User: How can an antibody grip exposed strands where small side chains and backbone groups lie among charged loops? My target is a DUF1433 domain-containing protein from Bacillaceae.

Target sequence: MNQQTYDDETIQKAMETAESYLKNNYKDIQSVEFDDKDFTSPMGGFLVTGKINGTAKFSVSMDNNFRVGSLGRGHGFPEEKDECKDKTCDY

Starting antibody Fv: VH: EVQLVQSGAEVKKPGASVKVSCKASGYTFTDYDMHWVRQAPGQGLEWIGYIIPLFGLATYRRKFQGRVTMTADTSTSTVYMELSSLRSEDTAVYYCARVLPPSYFNNYFGYWGQGTLVTVSS VL: DVQVTQSPSSLSASVGDRVTITCRSSQSLLRSNGKNSLSWYLHKPGKAPQLLIYEASTRASGVPDRFSGSGSGTDFTLTISSLQPEDFATYYCQQYFDLKLTFGQGTKVEIK

Expert: Such a surface calls for close packing and partners for any polar groups that become buried. All structures and binding changes here come from computation, without laboratory measurement. Numbering is sequential along each chain, and antibody residues are marked VH or VL.

User: What does VH Asp33→Thr do?

Expert: The aspartate, in CDR-H1, grazes target Ser70. The mutation is predicted to impair binding, and no reliable pose emerges to show why.

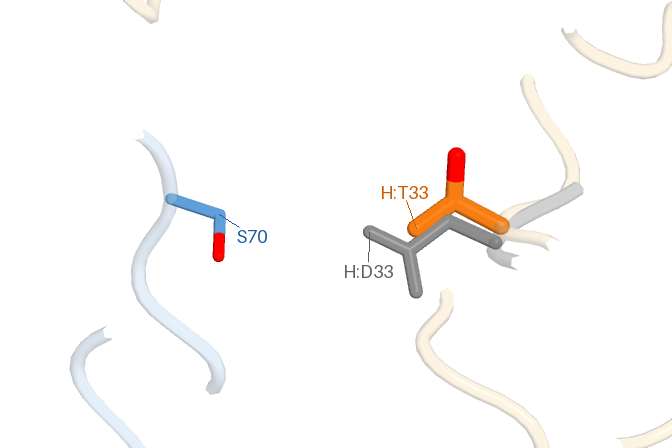
VH Asp33→Thr, with the old side chain in gray, the new one in orange and target Ser70 in blue. In every panel, a dashed line is a polar contact in that particular model; only those that persist from model to model count as bonds in the text.

User: And VH Ala58→Ser?

Expert: This CDR-H2 alanine hydrogen-bonds to target Arg73, backbone to backbone. Predicted affinity rises, making this the best design so far. Serine keeps the same bond, so the contacts leave the gain unexplained.

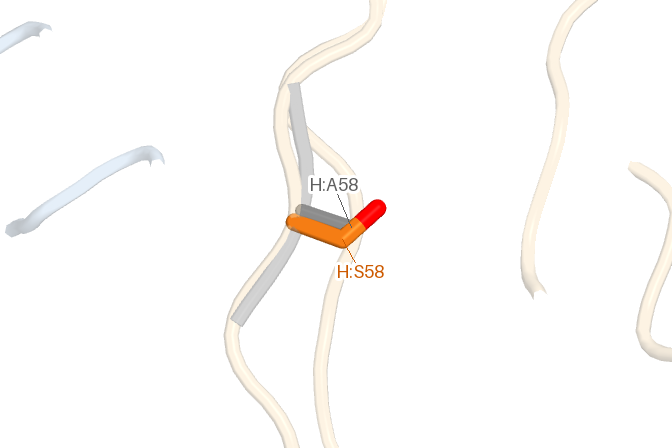
VH Ala58→Ser, with no target residue near enough to draw.

User: Keeping that serine, what about VH Ile52→Ala?

Expert: The CDR-H2 isoleucine lightly touches target Ser59, Ser70, Leu71 and Gly72. Predicted binding is greatly reduced. The mutant cannot be placed confidently, but the lost bulk may have filled space against these strands.

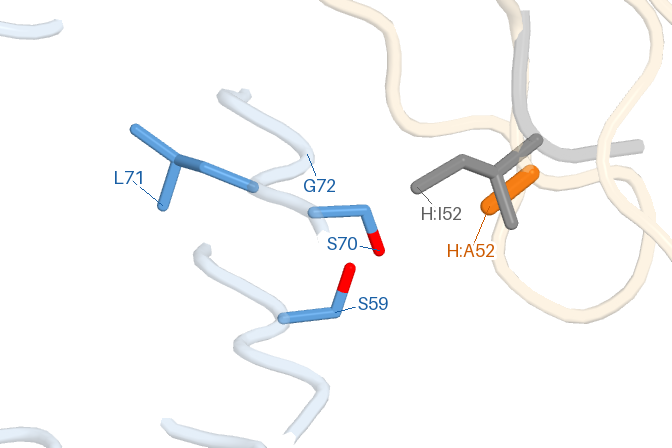
VH Ile52→Ala beside target Ser59, Ser70, Leu71 and Gly72.

User: Suppose VH Tyr50→Glu comes with VL Asp98→Tyr?

Expert: VH Tyr50 rests against target Ser70 and hydrogen-bonds to the Leu71 backbone, while VL Asp98, in CDR-L3, bonds to target Thr88. The pair is expected to reduce affinity sharply. Its pose is uncertain, and this mutant cannot separate the two effects.

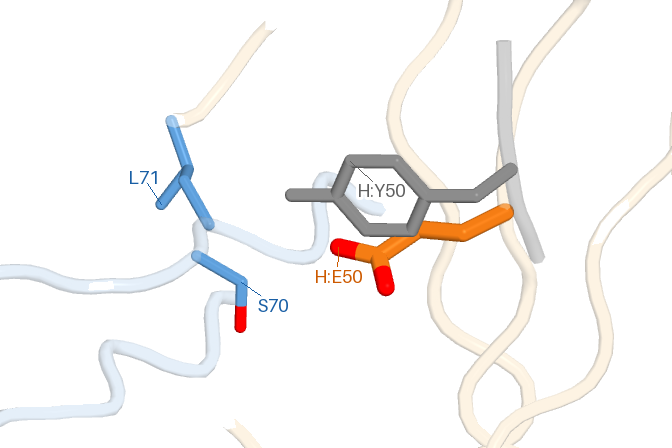
VH Tyr50→Glu beside target Ser70 and Leu71.

User: And VL Asp98→Tyr alone?

Expert: The aspartate bonds to both the side chain and backbone of target Thr88. Predicted affinity falls steeply, again without a dependable pose. Tyrosine probably fits this polar spot poorly. It could account for the pair's loss, leaving the effect of VH Tyr50→Glu unknown.

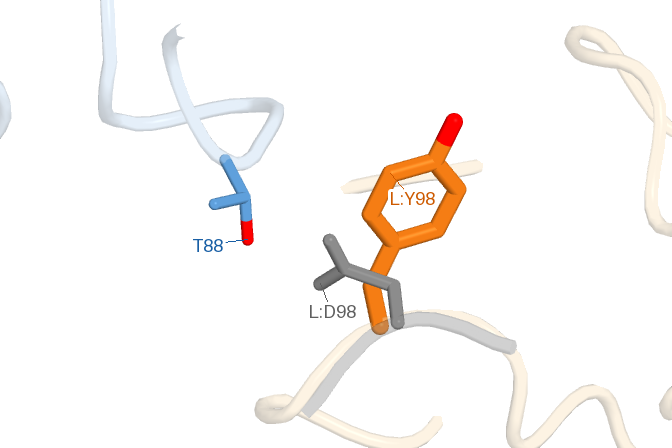
VL Asp98→Tyr beside target Thr88.

User: What happens with VH Tyr104→Gly?

Expert: This CDR-H3 ring lies against target Met43, Leu47 and Ser61. The mutant is inferior by the score. Glycine only brushes target Gly69 and Ser70, suggesting that the ring's broad packing matters.

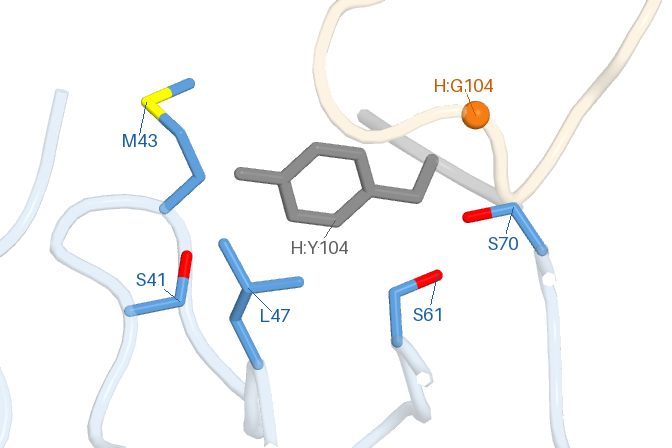
VH Tyr104→Gly among target Ser41, Met43, Leu47, Ser61 and Ser70.

User: How about VH Thr59→Glu?

Expert: The CDR-H2 threonine hydrogen-bonds to the backbone of target Leu71. Predicted binding is essentially unchanged, and threonine stays. Glutamate bonds to target Tyr26 and forms a salt bridge with Arg73, but nearby target Glu80 and the lost backbone bond may offset these gains.

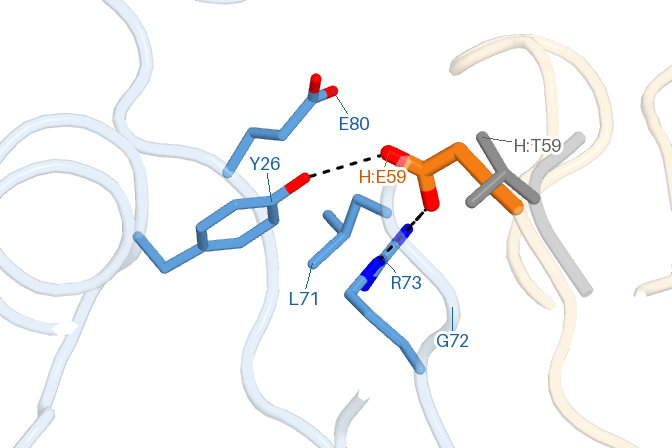
VH Thr59→Glu among target Tyr26, Leu71, Arg73 and Glu80.

User: What about VH Asn106→Gly with VL Leu99→Val?

Expert: The CDR-H3 asparagine has no lasting target contact, while the CDR-L3 leucine meets target Tyr21, Val68, Gly69 and Ser70. Together the mutations are predicted to improve binding, and both join the best design so far. Glycine also lacks steady contact, valine sits against target Ser70, and VH Tyr104 gains contacts with target Ser41 and Met62. The loops may settle better, though neither mutation can be credited alone.

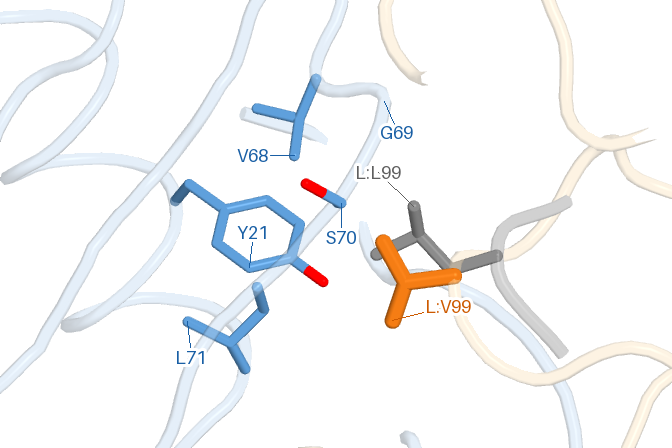
VL Leu99→Val among target Tyr21, Val68, Gly69, Ser70 and Leu71.

User: From there, VH Asp33→Tyr with VL Asp98→Gly?

Expert: These aspartates now hydrogen-bond to target Ser70 and Thr88, respectively. Predicted affinity falls. Tyrosine still bonds to Ser70 and also leans on it, whereas glycine loses the Thr88 bond. That loss is a plausible cause, but the larger ring could contribute.

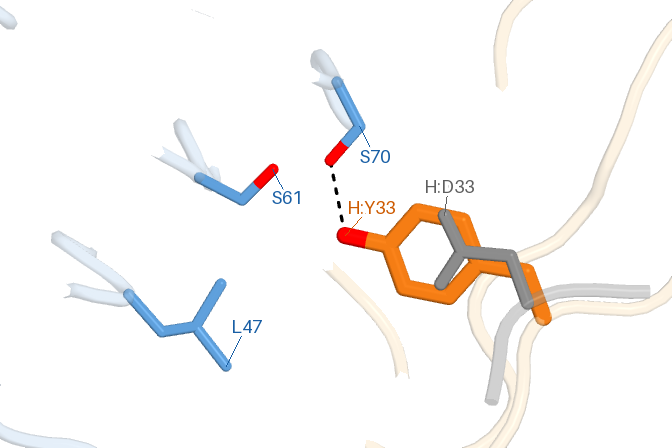
VH Asp33→Tyr near target Leu47, Ser61 and Ser70.

User: What does VH Ser103→Lys do?

Expert: The CDR-H3 serine skims target Ser61, Gly69 and Ser70. Lysine is expected to reduce affinity. It makes only glancing contact with target Ser41 and Met43, while VH Pro102 loses its packing against Met43 and VH Tyr104 its bond to Ser41. The long side chain seems to unsettle its neighbours.

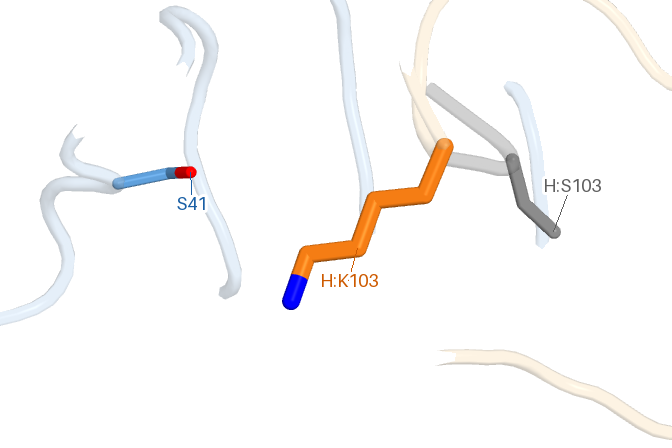
VH Ser103→Lys near target Ser41, with the old binder overlaid on the new pose.

User: And VL Asp98→Tyr in this background?

Expert: The aspartate still hydrogen-bonds to target Thr88. The mutant is far inferior by the score. Tyrosine presses against Thr88 without bonding, and VL Asp1 loses a bond to target Asp86. Packing apparently cannot replace the polar contact.

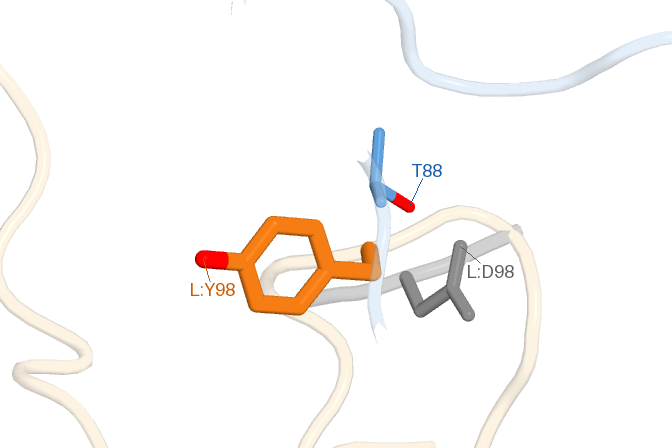
VL Asp98→Tyr next to target Thr88.

User: What if VH Ser103→Tyr accompanies VL Lys100→Glu?

Expert: The serine touches the target lightly, and the CDR-L3 lysine forms a salt bridge with target Glu80, near Arg73. Predicted binding is strongly reduced. The pose shifts, with tyrosine against target Leu47 and glutamate finding no stable partner. Repulsion from Glu80 is plausible, as is crowding in CDR-H3.

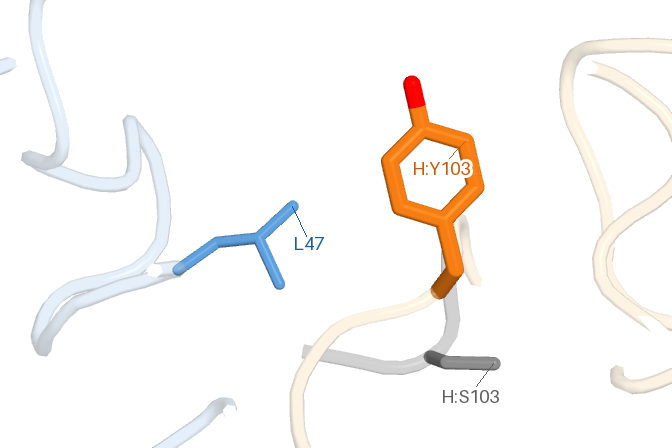
VH Ser103→Tyr near target Leu47, with the old binder overlaid on the new pose.

User: How does VH Ile52→Lys with VH Thr59→Asp fare?

Expert: The isoleucine grazes the strands around target Ser59 and Ser70, and the threonine bonds to the target's Leu71 backbone. Predicted affinity falls sharply. Yet lysine meets Ser59 and bonds to Ser70, and aspartate forms a salt bridge with target Arg73. Burying charges may cost more than these contacts repay, and VH Tyr50 and Tyr104 lose some contacts too.

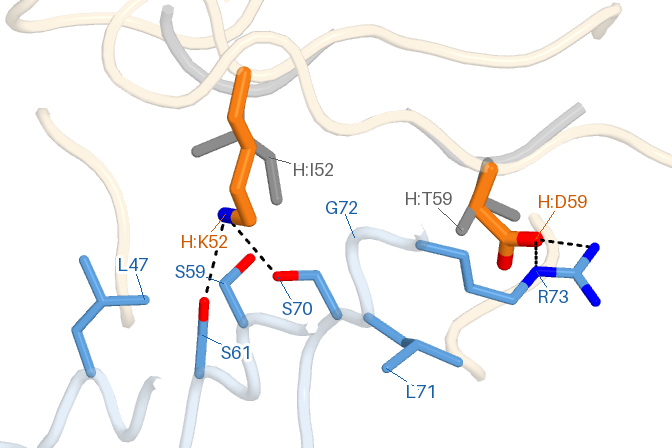
VH Ile52→Lys and VH Thr59→Asp near target Ser59, Ser70, Leu71 and Arg73.

User: And VH Leu57→Ala?

Expert: This CDR-H2 leucine spans target Lys57, Phe58, Ser59, Gly72 and Arg73. Trimming it is predicted to impair binding severely. Alanine reaches only Gly72 and Arg73, so it is probably too short to bridge the strands.

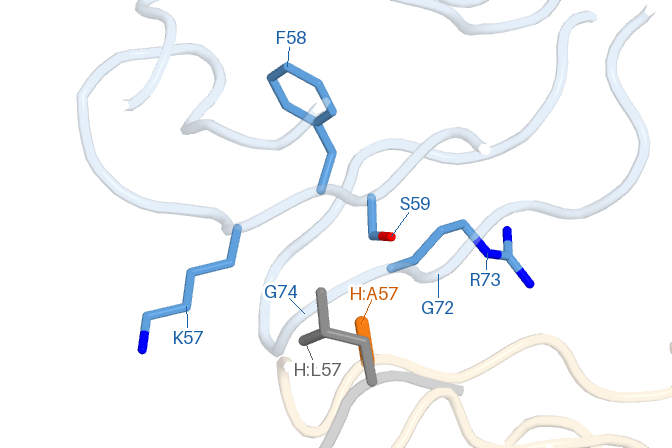
VH Leu57→Ala against target Lys57, Phe58, Ser59, Gly72 and Arg73.

User: What about VL Asn33→Asp?

Expert: The CDR-L1 asparagine just reaches target Asn65. The mutation is expected to enhance affinity and enters the best design so far. Aspartate keeps that faint contact, while VL Gln27 gains contacts with target Lys87 and Thr88. A negative charge might ease repulsion between VL Arg31 and target Arg67, though the contacts do not establish this.

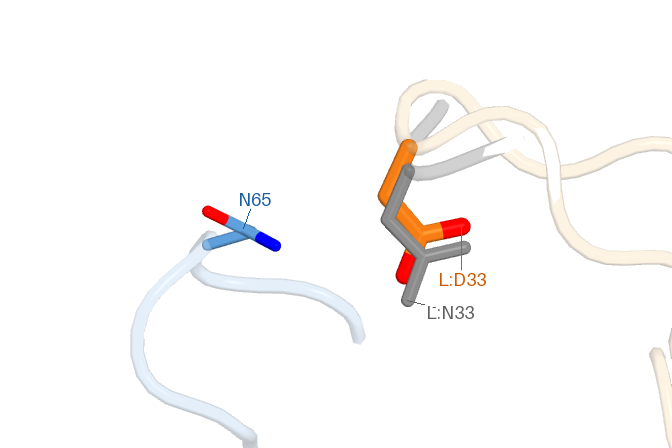
VL Asn33→Asp beside target Asn65.

User: With that included, VH Ser58→Gln?

Expert: The serine's backbone pairs with that of target Arg73. Predicted binding is about the same, so serine stays. Glutamine preserves the bond, as might be expected of a main-chain contact.

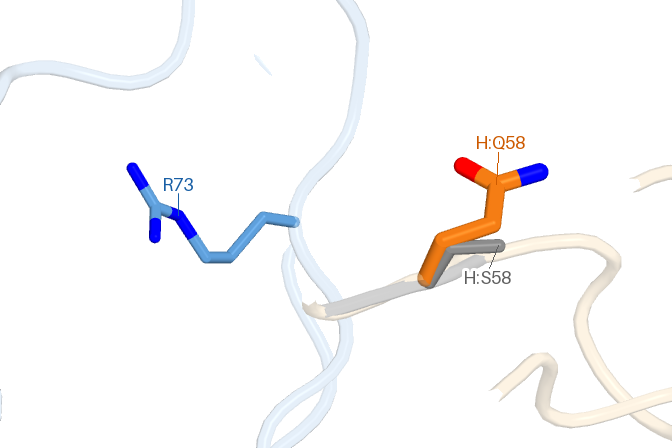
VH Ser58→Gln beside target Arg73.

User: And VH Ser103→Lys with VH Tyr104→Phe?

Expert: The serine brushes target Gly69 and Ser70. The tyrosine bonds to target Ser41 and the Gly44 backbone while covering Gly45, Leu47, Ser61 and Met62. Predicted binding is reduced. Phenylalanine keeps much of the packing but neither bond, and lysine scarcely reaches Ser41. Since lysine alone is already unfavourable, the hydroxyl's contribution remains uncertain.

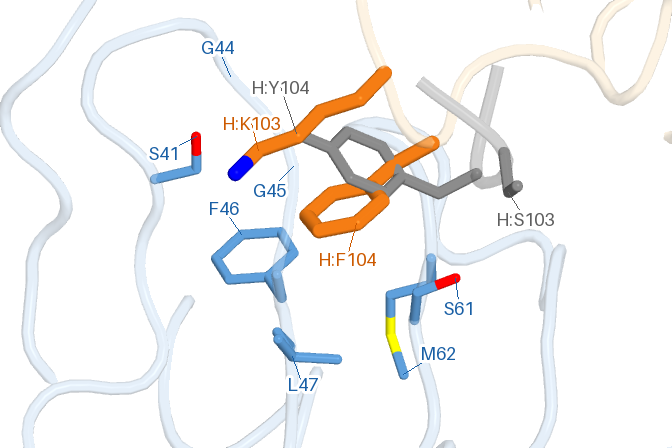
VH Ser103→Lys and VH Tyr104→Phe near target Ser41, Gly44, Leu47 and Ser61.

User: Which design ranks highest overall?

Expert: The one carrying VH Ala58→Ser, VH Asn106→Gly, VL Leu99→Val and VL Asn33→Asp. It is far superior to the start by the score, with a confidently predicted interface.

Its sequence: VH: EVQLVQSGAEVKKPGASVKVSCKASGYTFTDYDMHWVRQAPGQGLEWIGYIIPLFGLSTYRRKFQGRVTMTADTSTSTVYMELSSLRSEDTAVYYCARVLPPSYFGNYFGYWGQGTLVTVSS VL: DVQVTQSPSSLSASVGDRVTITCRSSQSLLRSDGKNSLSWYLHKPGKAPQLLIYEASTRASGVPDRFSGSGSGTDFTLTISSLQPEDFATYYCQQYFDVKLTFGQGTKVEIK

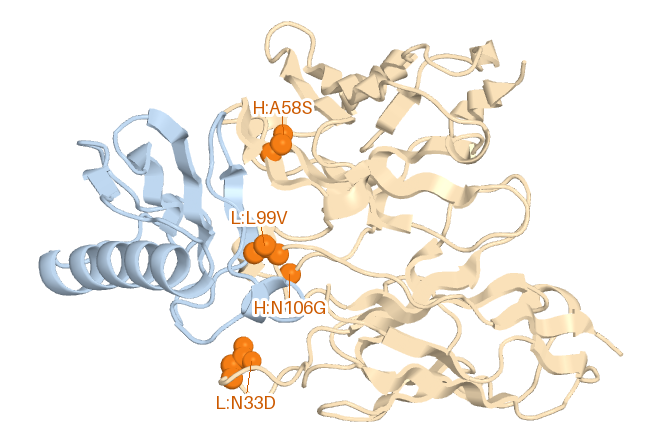
The whole complex, with the target in pale blue, the binder in pale orange and side chains that differ from the start as orange spheres.

User: So what does this target want from a binder?

Expert: The predictions favor nonpolar bulk over the strands, from VH Ile52 and Leu57, and an aromatic ring at VH position 104 against target Leu47 and Ser61. Hydrogen bonds accompany that packing: VH Tyr50 and Thr59 engage the target's Leu71 backbone, the VH Ser58 backbone meets target Arg73, and VH Asp33 meets target Ser70. In CDR-L3, they favor VL Asp98 for target Thr88 and probably VL Lys100 for target Glu80.

They also favor an acidic VL position 33 and, as a pair, the smaller VH Gly106 and VL Val99. They disfavor trimming the main packing residues, tyrosine at VL position 98 and large side chains at VH position 103. Paired mutations further caution against charging VH positions 52 and 59 together or reversing the charge facing target Glu80.